The target is a DUF4251 domain-containing protein from Flavobacteriales.

Target sequence: MKFYITILLVTCAIFFSKLQAQQKDLSQEMLVKFQISDGTFNGVDITPTLIEQNAYLVIYQTIGSKTLYMANFWNKNNTQSYGKIYAMEKEHIVASDENYEADLFHFQWSYSNTYDTKKGTAKVELLKVYKPQGVYFKMTIIPEDLDVLVYRGFMEGSLDLTIYDRKN

Starting minibinder sequence: QVRIDGGVDEEEIRSFADYFMANILDDEADDDADEANVTFFLFETDKNGDRVSVRVRAKARREDGRWVLVSFEAEIIEKVPR

Predicted structure:
Amino acid sequence: MKFYITILLVTCAIFFSKLQAQQKDLSQEMLVKFQISDGTFNGVDITPTLIEQNAYLVIYQTIGSKTLYMANFWNKNNTQSYGKIYAMEKEHIVASDENYEADLFHFQWSYSNTYDTKKGTAKVELLKVYKPQGVYFKMTIIPEDLDVLVYRGFMEGSLDLTIYDRKN
Amino acid sequence: QVRIDGGVDEEEIRSFADYFMANILDDEADDDADEANVTFFLFETDKNGDRVSVRVRAKARREDGRWVLVSFEAEIIEKVPR
């Protein structure tokens, strides 16, 4: 049996507050995790960097509102981009002798970067490919400044989850 | 203030929680709120290939116009063999 060392973070400020303040309850759910195996930045292979950084992406949903979010993590440098997904469109590609079954998603991503405080909008193309050995993806992220990222790998979860409320 | 069940990738869960607390609350929270309870459900694959569902519960407080994480815990709520 292996035990992980728990890192205790000490938050310094415990403030006295009078309970005139309003409290917000928010519930969120990870729908899809993208494990990145390789990629490019403006056509240049950055796979060694992605592996070193333990890079991945996730798509989340707010329970209730169904608002979708995507986040991209480059963990070793705490480099993160995150934000809302808009205008999701899906096209199903039927399997043939030459092509695997696939789903093609197009959406807009309104992101913020934690590392340089930039905000922007990107067009995203996500190809989800159903292979016997697993579900693979190719994601192309085309921001307005044209610093294009392409990620490939495999994914877990589903963008087709629509109905489950989670209890606390 | 931090409690994480064994068997969970603590660094990944922590990084994820800190990121979402700071950023999702800015997007979703009412301007009048200065305290928040956030529950989020995530999953990961353990070393045996089993799918593990994790519930993270976090408390946050608005300080000087920014959300600050006060506490959080991560609990395994389901393990599904693959």
């Amino acid at each position: 049996m292996k035990f992980y060392i728990t890192i205790l973070l000490v938050t310094c400020a415990i403030f006295f507050s009078k309970l005139q303040a309003q409290q917000k309850d928010l519930s969120q759910e990870m729908l899809v995790k993208f494990q990145i195996s390789d990629g490019t930045f403006n056509g240049v292979d950055i796979t060694p960097t992605l592996i070193e950084q333990n890079a991945y992406l996730v798509i989340y949903q707010t329970i209730g509102s169904k608002t979708l979010y995507m986040a991209n993590f480059w963990n070793k440098n705490n480099t993160q981009s995150y934000g809302k997904i808009y205008a999701m469109e899906k096209e199903h590609i039927v399997a043939s002798d030459e092509n695997y079954e696939a789903d093609l998603f197009h959406f807009q991503w309104s992101y913020s970067n934690t590392y340089d405080t930039k905000k922007g909008t990107a067009k995203v193309e996500l190809l989800k490919v159903y292979k016997p050995q697993g579900v693979y993806f190719k994601m192309t992220i085309i921001p307005e400044d044209l610093d294009v990222l392409v990620y490939r790998g495999f994914m877990e979860g589903s963008l087709d989850l629509t109905i489950y409320d989670r209890k606390n | 203030q931090v409690r994480i069940d064994g068997g969970v990738d603590e660094e990944e869960i922590r990084s994820f929680a800190d990121y979402f607390m700071a950023n999702i609350l800015d997007d979703e929270a009412d301007d009048d709120a200065d305290e928040a309870n956030v529950t989020f459900f995530l999953f990961e694959t353990d070393k045996n290939g089993d799918r593990v569902s994790v519930r993270v519960r976090a408390k946050a407080r608005r300080e000087d116009g920014r959300w600050v994480l006060v506490s959080f815990e991560a609990e395994i709520i389901e393990k599904v063999p693959r």

All structures and binding effects described here were predicted by computation, and none was measured in the laboratory.

The first step, F41R, was predicted to impair binding. Phe41, on the binder's first strand, had formed backbone hydrogen bonds with the target's Gln28 and Met30 while resting against Glu29 and Ile63. Arginine kept the backbone bonds but lost the other contacts, and the binder shifted, suggesting that the hydrophobic ring had helped seat the strand. The starting design remained the template for further mutations.

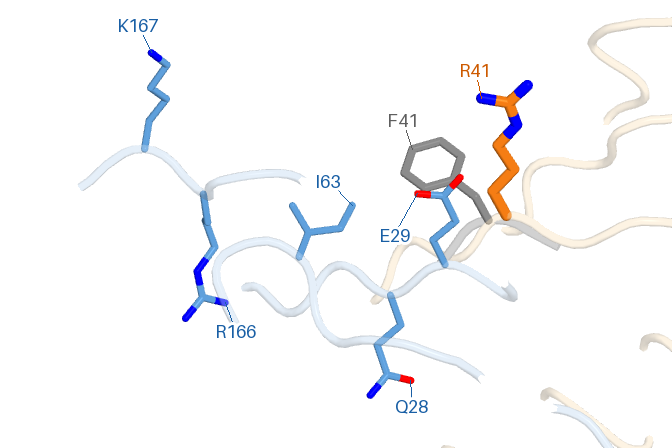
F41R near the target's Gln28, Glu29 and Ile63, with the old side chain in gray, the new one in orange and target residues in blue. Only one of the repeated predictions is pictured each time, with dashes for its possible hydrogen bonds; the discussion ignores those that don't recur across predictions.

Together, F20Q and A33D were predicted to improve binding. On the binder's first helix, Gln20 kept phenylalanine's contact with the target's Tyr60 and also reached Phe73. In the following loop, Asp33 lay against the target's Lys24, which alanine had only grazed, placing a negative charge near a positive one. The binder also moved, and neither mutation could be credited alone. Both entered the template.

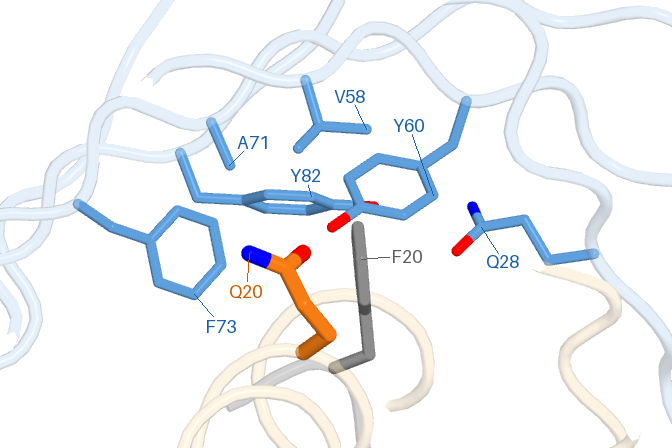
F20Q with the target's Tyr60, Phe73 and nearby residues.

Q20I left predicted binding essentially unchanged. Isoleucine still touched the target's Tyr60 but not Phe73, while the binder's Tyr19 regained contact with the target's Tyr82 and some polar contacts elsewhere disappeared. The position seemed to accept polar and hydrophobic side chains alike, and the template kept Gln20.

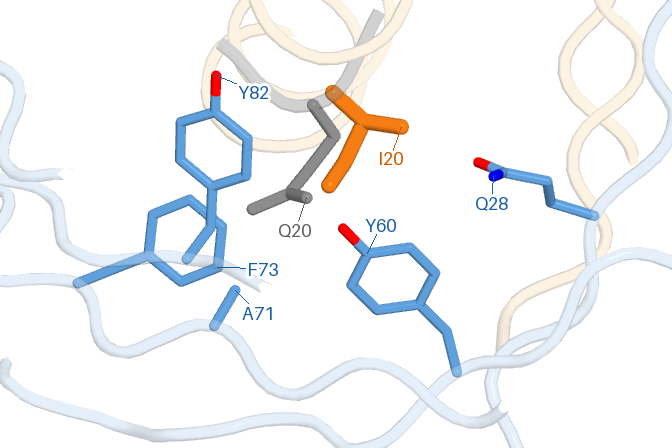
Q20I beside the target's Tyr60, Phe73 and Tyr82.

A29Q was predicted to impair binding severely and was discarded. Glutamine in this binder loop made fuller contact with the target's Lys24 than alanine had, but the binder's Asp27 lost its hydrogen bond to the target's Tyr69 and its salt bridge to Lys84. The larger side chain may have disturbed the end of the helix.

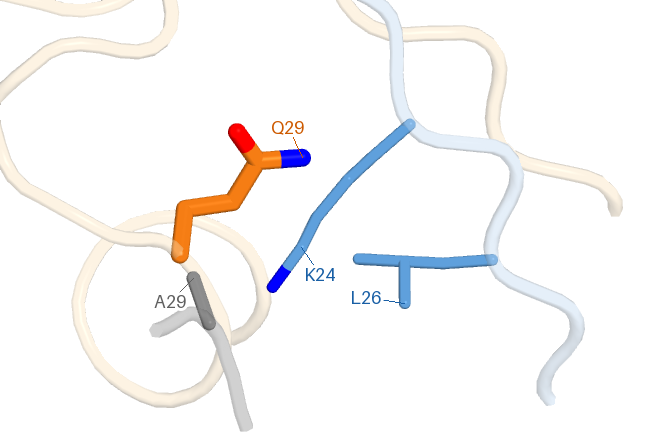
A29Q next to the target's Lys24 and Leu26.

With N23W, predicted binding weakened, so the template stood. Asn23 on the helix had touched the target's Tyr82, and tryptophan extended that contact to Tyr69 and Gly83. However, the binder's Gln20, Phe41 and Phe43 lost contact with the target's Phe73, Glu29 and Val32, respectively. Accommodating the bulky ring probably cost more than it offered.

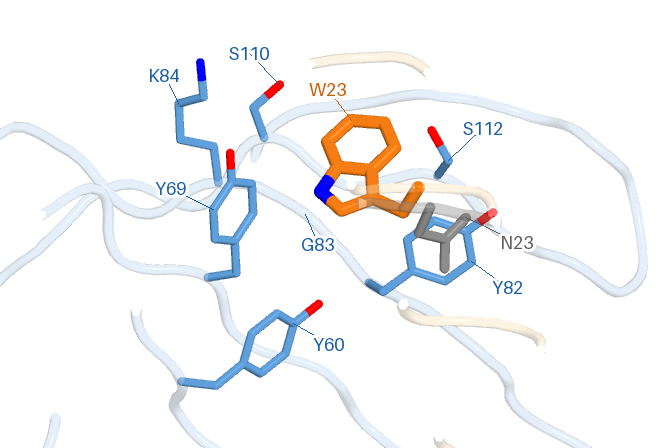
N23W among the target's Tyr69, Tyr82 and Gly83.

E28R was predicted to impair binding greatly and was rejected. Glu28, at the end of the binder's helix, had lain against the target's Leu26 and hydrogen-bonded to Thr62 and Tyr69. With arginine, the binder could not be placed reliably, so its new contacts were unknown. A carboxylate accepts hydrogen bonds from hydroxyl groups, a role that the longer, positive arginine is poorly suited to fill.

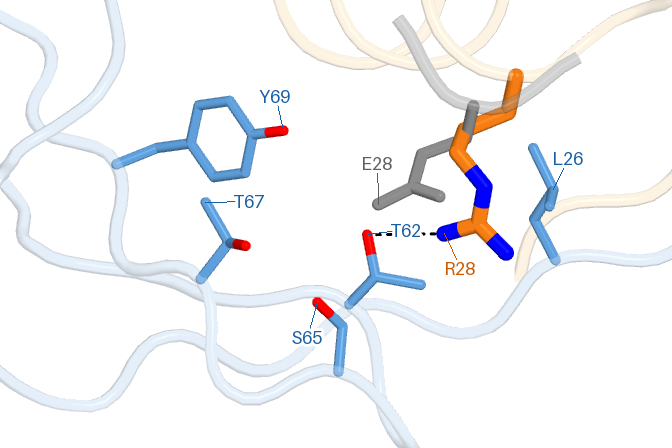
E28R with the target's Leu26, Thr62, Ser65, Thr67 and Tyr69.

F40L made no appreciable difference to predicted binding. Leucine on the binder's first strand met the target's Gln28 just as phenylalanine had, so an aromatic ring appeared unnecessary there. The template retained Phe40.

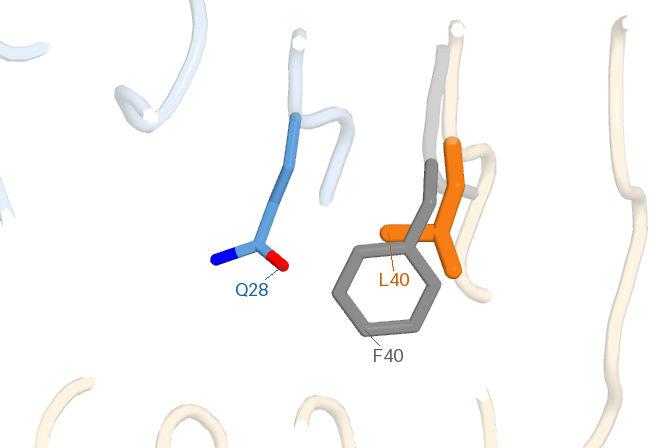
F40L beside the target's Gln28.

A large loss of predicted binding followed F43I, which was not kept. Further along the same strand, Phe43 had covered the target's Met30, Leu31, Val32, Lys33, Glu156 and Gly157. Isoleucine merely brushed Met30 and Lys33. Hydrophobicity alone was evidently insufficient, and the site seemed to need the ring's reach and breadth.

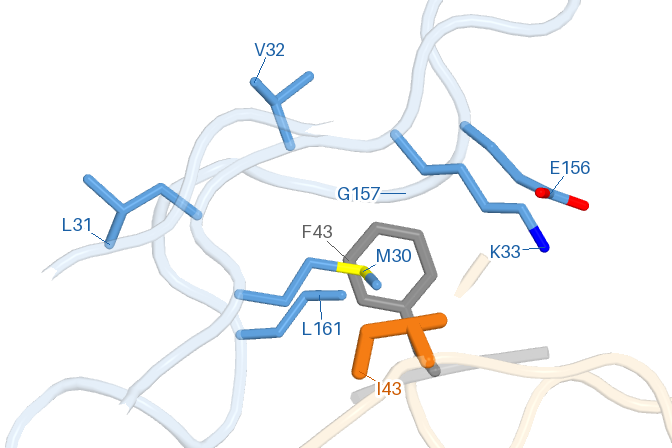
F43I with the target's Met30 to Lys33, Glu156 and Gly157.

E12Q was predicted to improve binding and joined the template. Glu12, early in the binder's helix, had formed a salt bridge with the target's Lys33. The binder now settled differently, with Gln12 hydrogen-bonding to the side chain and backbone of the target's Asn75 and touching Asn78. The binder's Phe16 also gained contact with the target's Asn78, Thr79 and Gln80. An amide can both donate and accept hydrogen bonds, which may have made this arrangement worth more than the salt bridge.

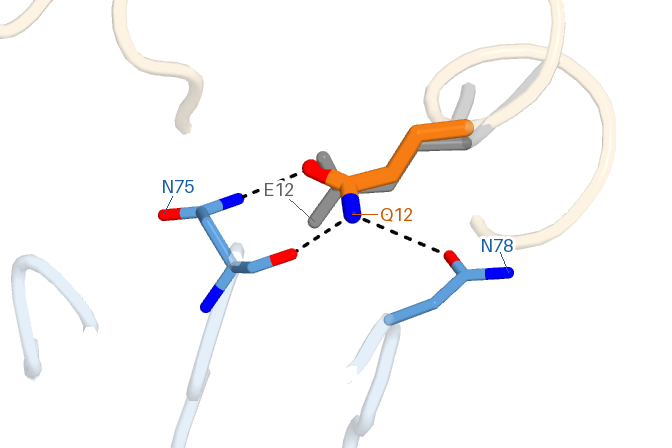
E12Q near the target's Asn75 and Asn78, with the old binder laid onto the new pose.

The pair N23A and L42H was predicted to impair binding and was dropped. Ala23 on the helix still touched the target's Tyr82. On the strand, Leu42 had rested against the target's Phe73, whereas histidine met Met30 and hydrogen-bonded to Tyr60. The binder shifted, losing a hydrogen bond from its Gln12 to the target's Asn75 and the contacts of its Phe16 with Asn78 and Thr79. Either mutation, or both, could have been responsible.

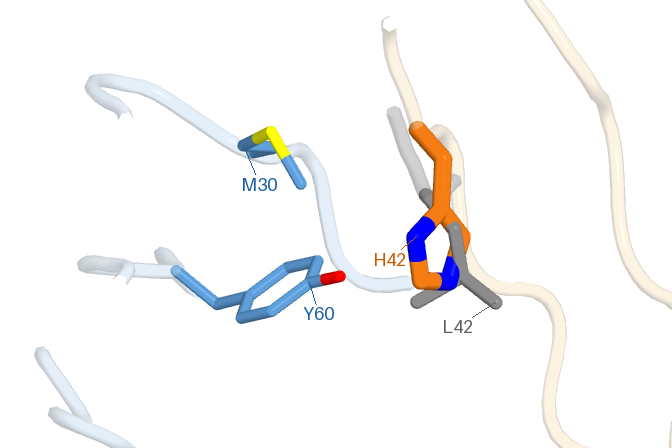
L42H beside the target's Met30 and Tyr60, with the old binder laid onto the new pose.

Predicted binding declined with F40I, leaving the template as it was. Phe40 by now only skimmed the target's Gln28, and isoleucine contacted Tyr60 instead. The binder moved, and its Gln12 lost hold of the target's Asn75. Leucine had been tolerated here in an earlier template, so the cause may have been isoleucine's branching close to the backbone, or a greater sensitivity of the new arrangement.

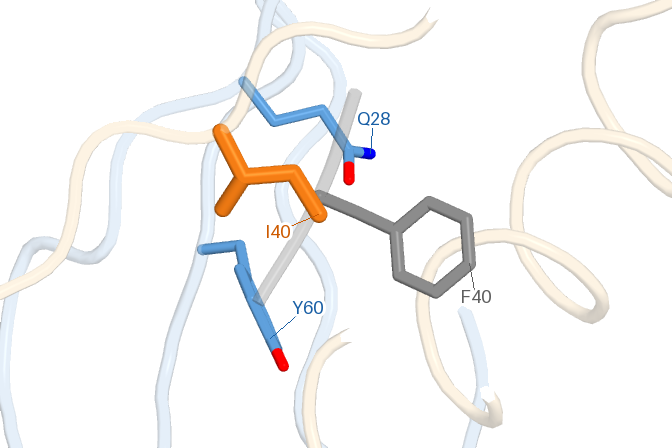
F40I with the target's Gln28 and Tyr60.

L25I was predicted to impair binding sharply and was set aside. Isoleucine in the binder's helix made more contact with the target's Leu26 than leucine had. Yet the binder's Gln12 lost a hydrogen bond to the target's Asn75, and its Phe41 and Phe43 parted from Met30 and Phe73, respectively. The local contacts did not explain this, though isoleucine's lower preference for helices may have mattered.

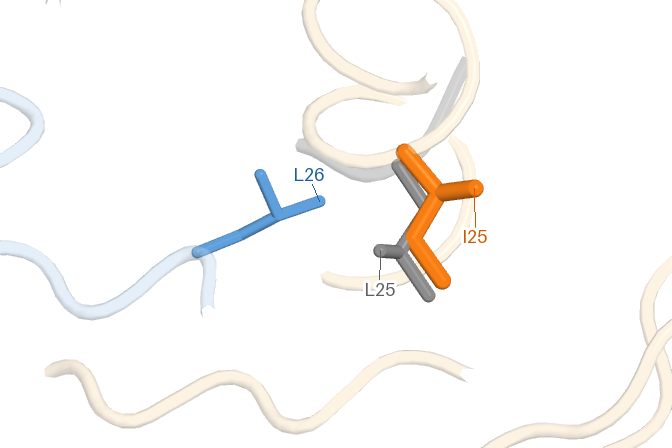
L25I next to the target's Leu26.

E28Y brought a steep fall in predicted binding, and the template kept its glutamate. Glu28 had been hydrogen-bonding to the target's Thr62, Ser65 and Tyr69, whereas tyrosine retained only the contact with Leu26. The binder shifted, and its Gln12 left the target's Asn75 for Lys33. As with arginine, the result suggested that this cluster of hydroxyl groups preferred a carboxylate to a larger side chain.

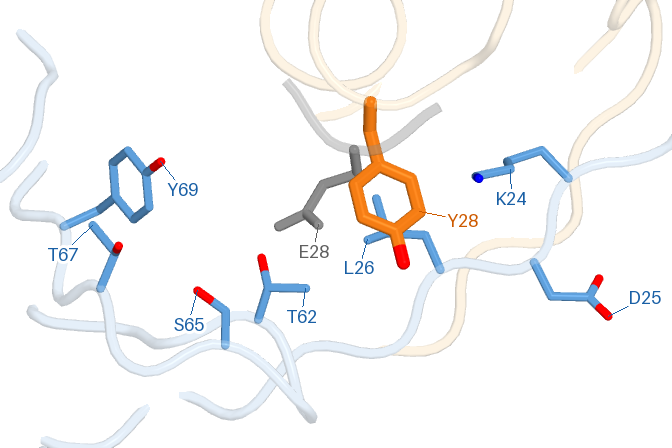
E28Y among the target's Leu26, Thr62, Ser65 and Tyr69.

R66E was predicted to improve binding and was carried into the template. Neither arginine nor glutamate at this position on the binder's third strand touched the target consistently. Elsewhere, the binder's Tyr19 gained a hydrogen bond to the backbone of the target's Tyr82. The charge reversal may have acted through the binder's fold or longer-range electrostatics, but no direct contact accounted for it.

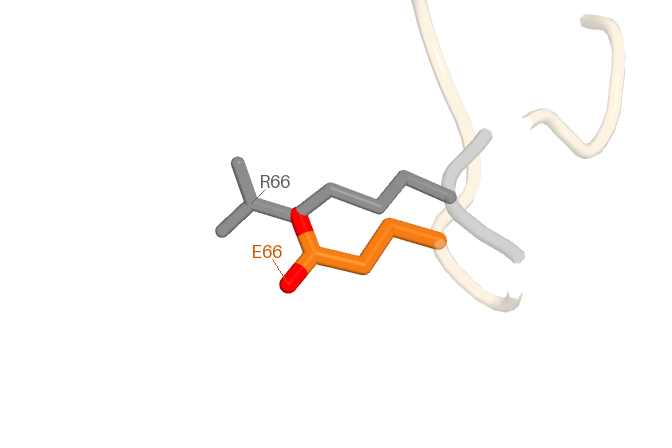
R66E, with no target residue close enough to be drawn.

Q12V was predicted to impair binding heavily and was not adopted. Valine, short and nonpolar, lost glutamine's hydrogen bonds to the target's Asn75 and only just reached Asn78. Along the helix, the binder's Tyr19 and Asn23 also lost hydrogen bonds to the target's Ser112. This supported the idea that the amide anchored the helix, since simply removing the original negative charge was not enough.

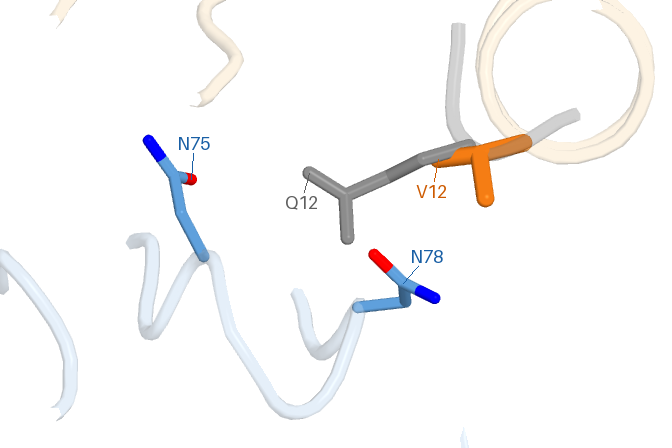
Q12V beside the target's Asn75 and Asn78.

The best design carried E12Q, F20Q, A33D and R66E. It was predicted to bind far better than the starting design, and its interface was modelled with confidence.

Final sequence: QVRIDGGVDEEQIRSFADYQMANILDDEADDDDDEANVTFFLFETDKNGDRVSVRVRAKARREDGEWVLVSFEAEIIEKVPR

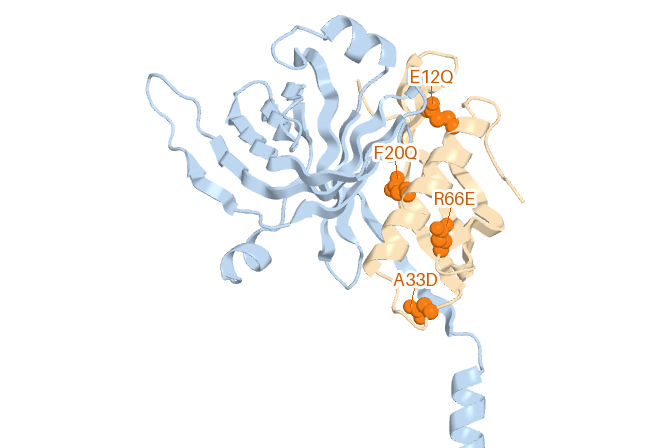
The final complex, with the target in pale blue, the binder in pale orange and side chains that differ from the start as orange spheres.

Against this target, the predictions favor a binder strand that pairs through its backbone, at Glu35, Asn37 and Thr39, with the target's stretch from Gln22 to Gln28. Beyond that, they favor phenylalanines at binder positions 41 and 43, both of which finally rested on the target's Met30, with Phe43 also covering Tyr56, Val58 and Phe73. The neighboring helix does best with polar anchors at both ends: an amide at position 12 for the target's Asn75, and a carboxylate at 28 for Thr62, Ser65 and Tyr69. Between them, the binder's Phe16 and Tyr19 supply aromatic contact around the target's Gln80, although neither was varied. Position 20 appears flexible, while glutamate is preferred to arginine at 66 for unclear reasons.

The predictions argue against disrupting either anchor, replacing Phe41 with arginine, shrinking Phe43, enlarging Asn23 or Ala29, or placing isoleucine at 25 or 40. Several of these mutations gained a local contact while others were lost further away, so each change is best judged across the whole interface.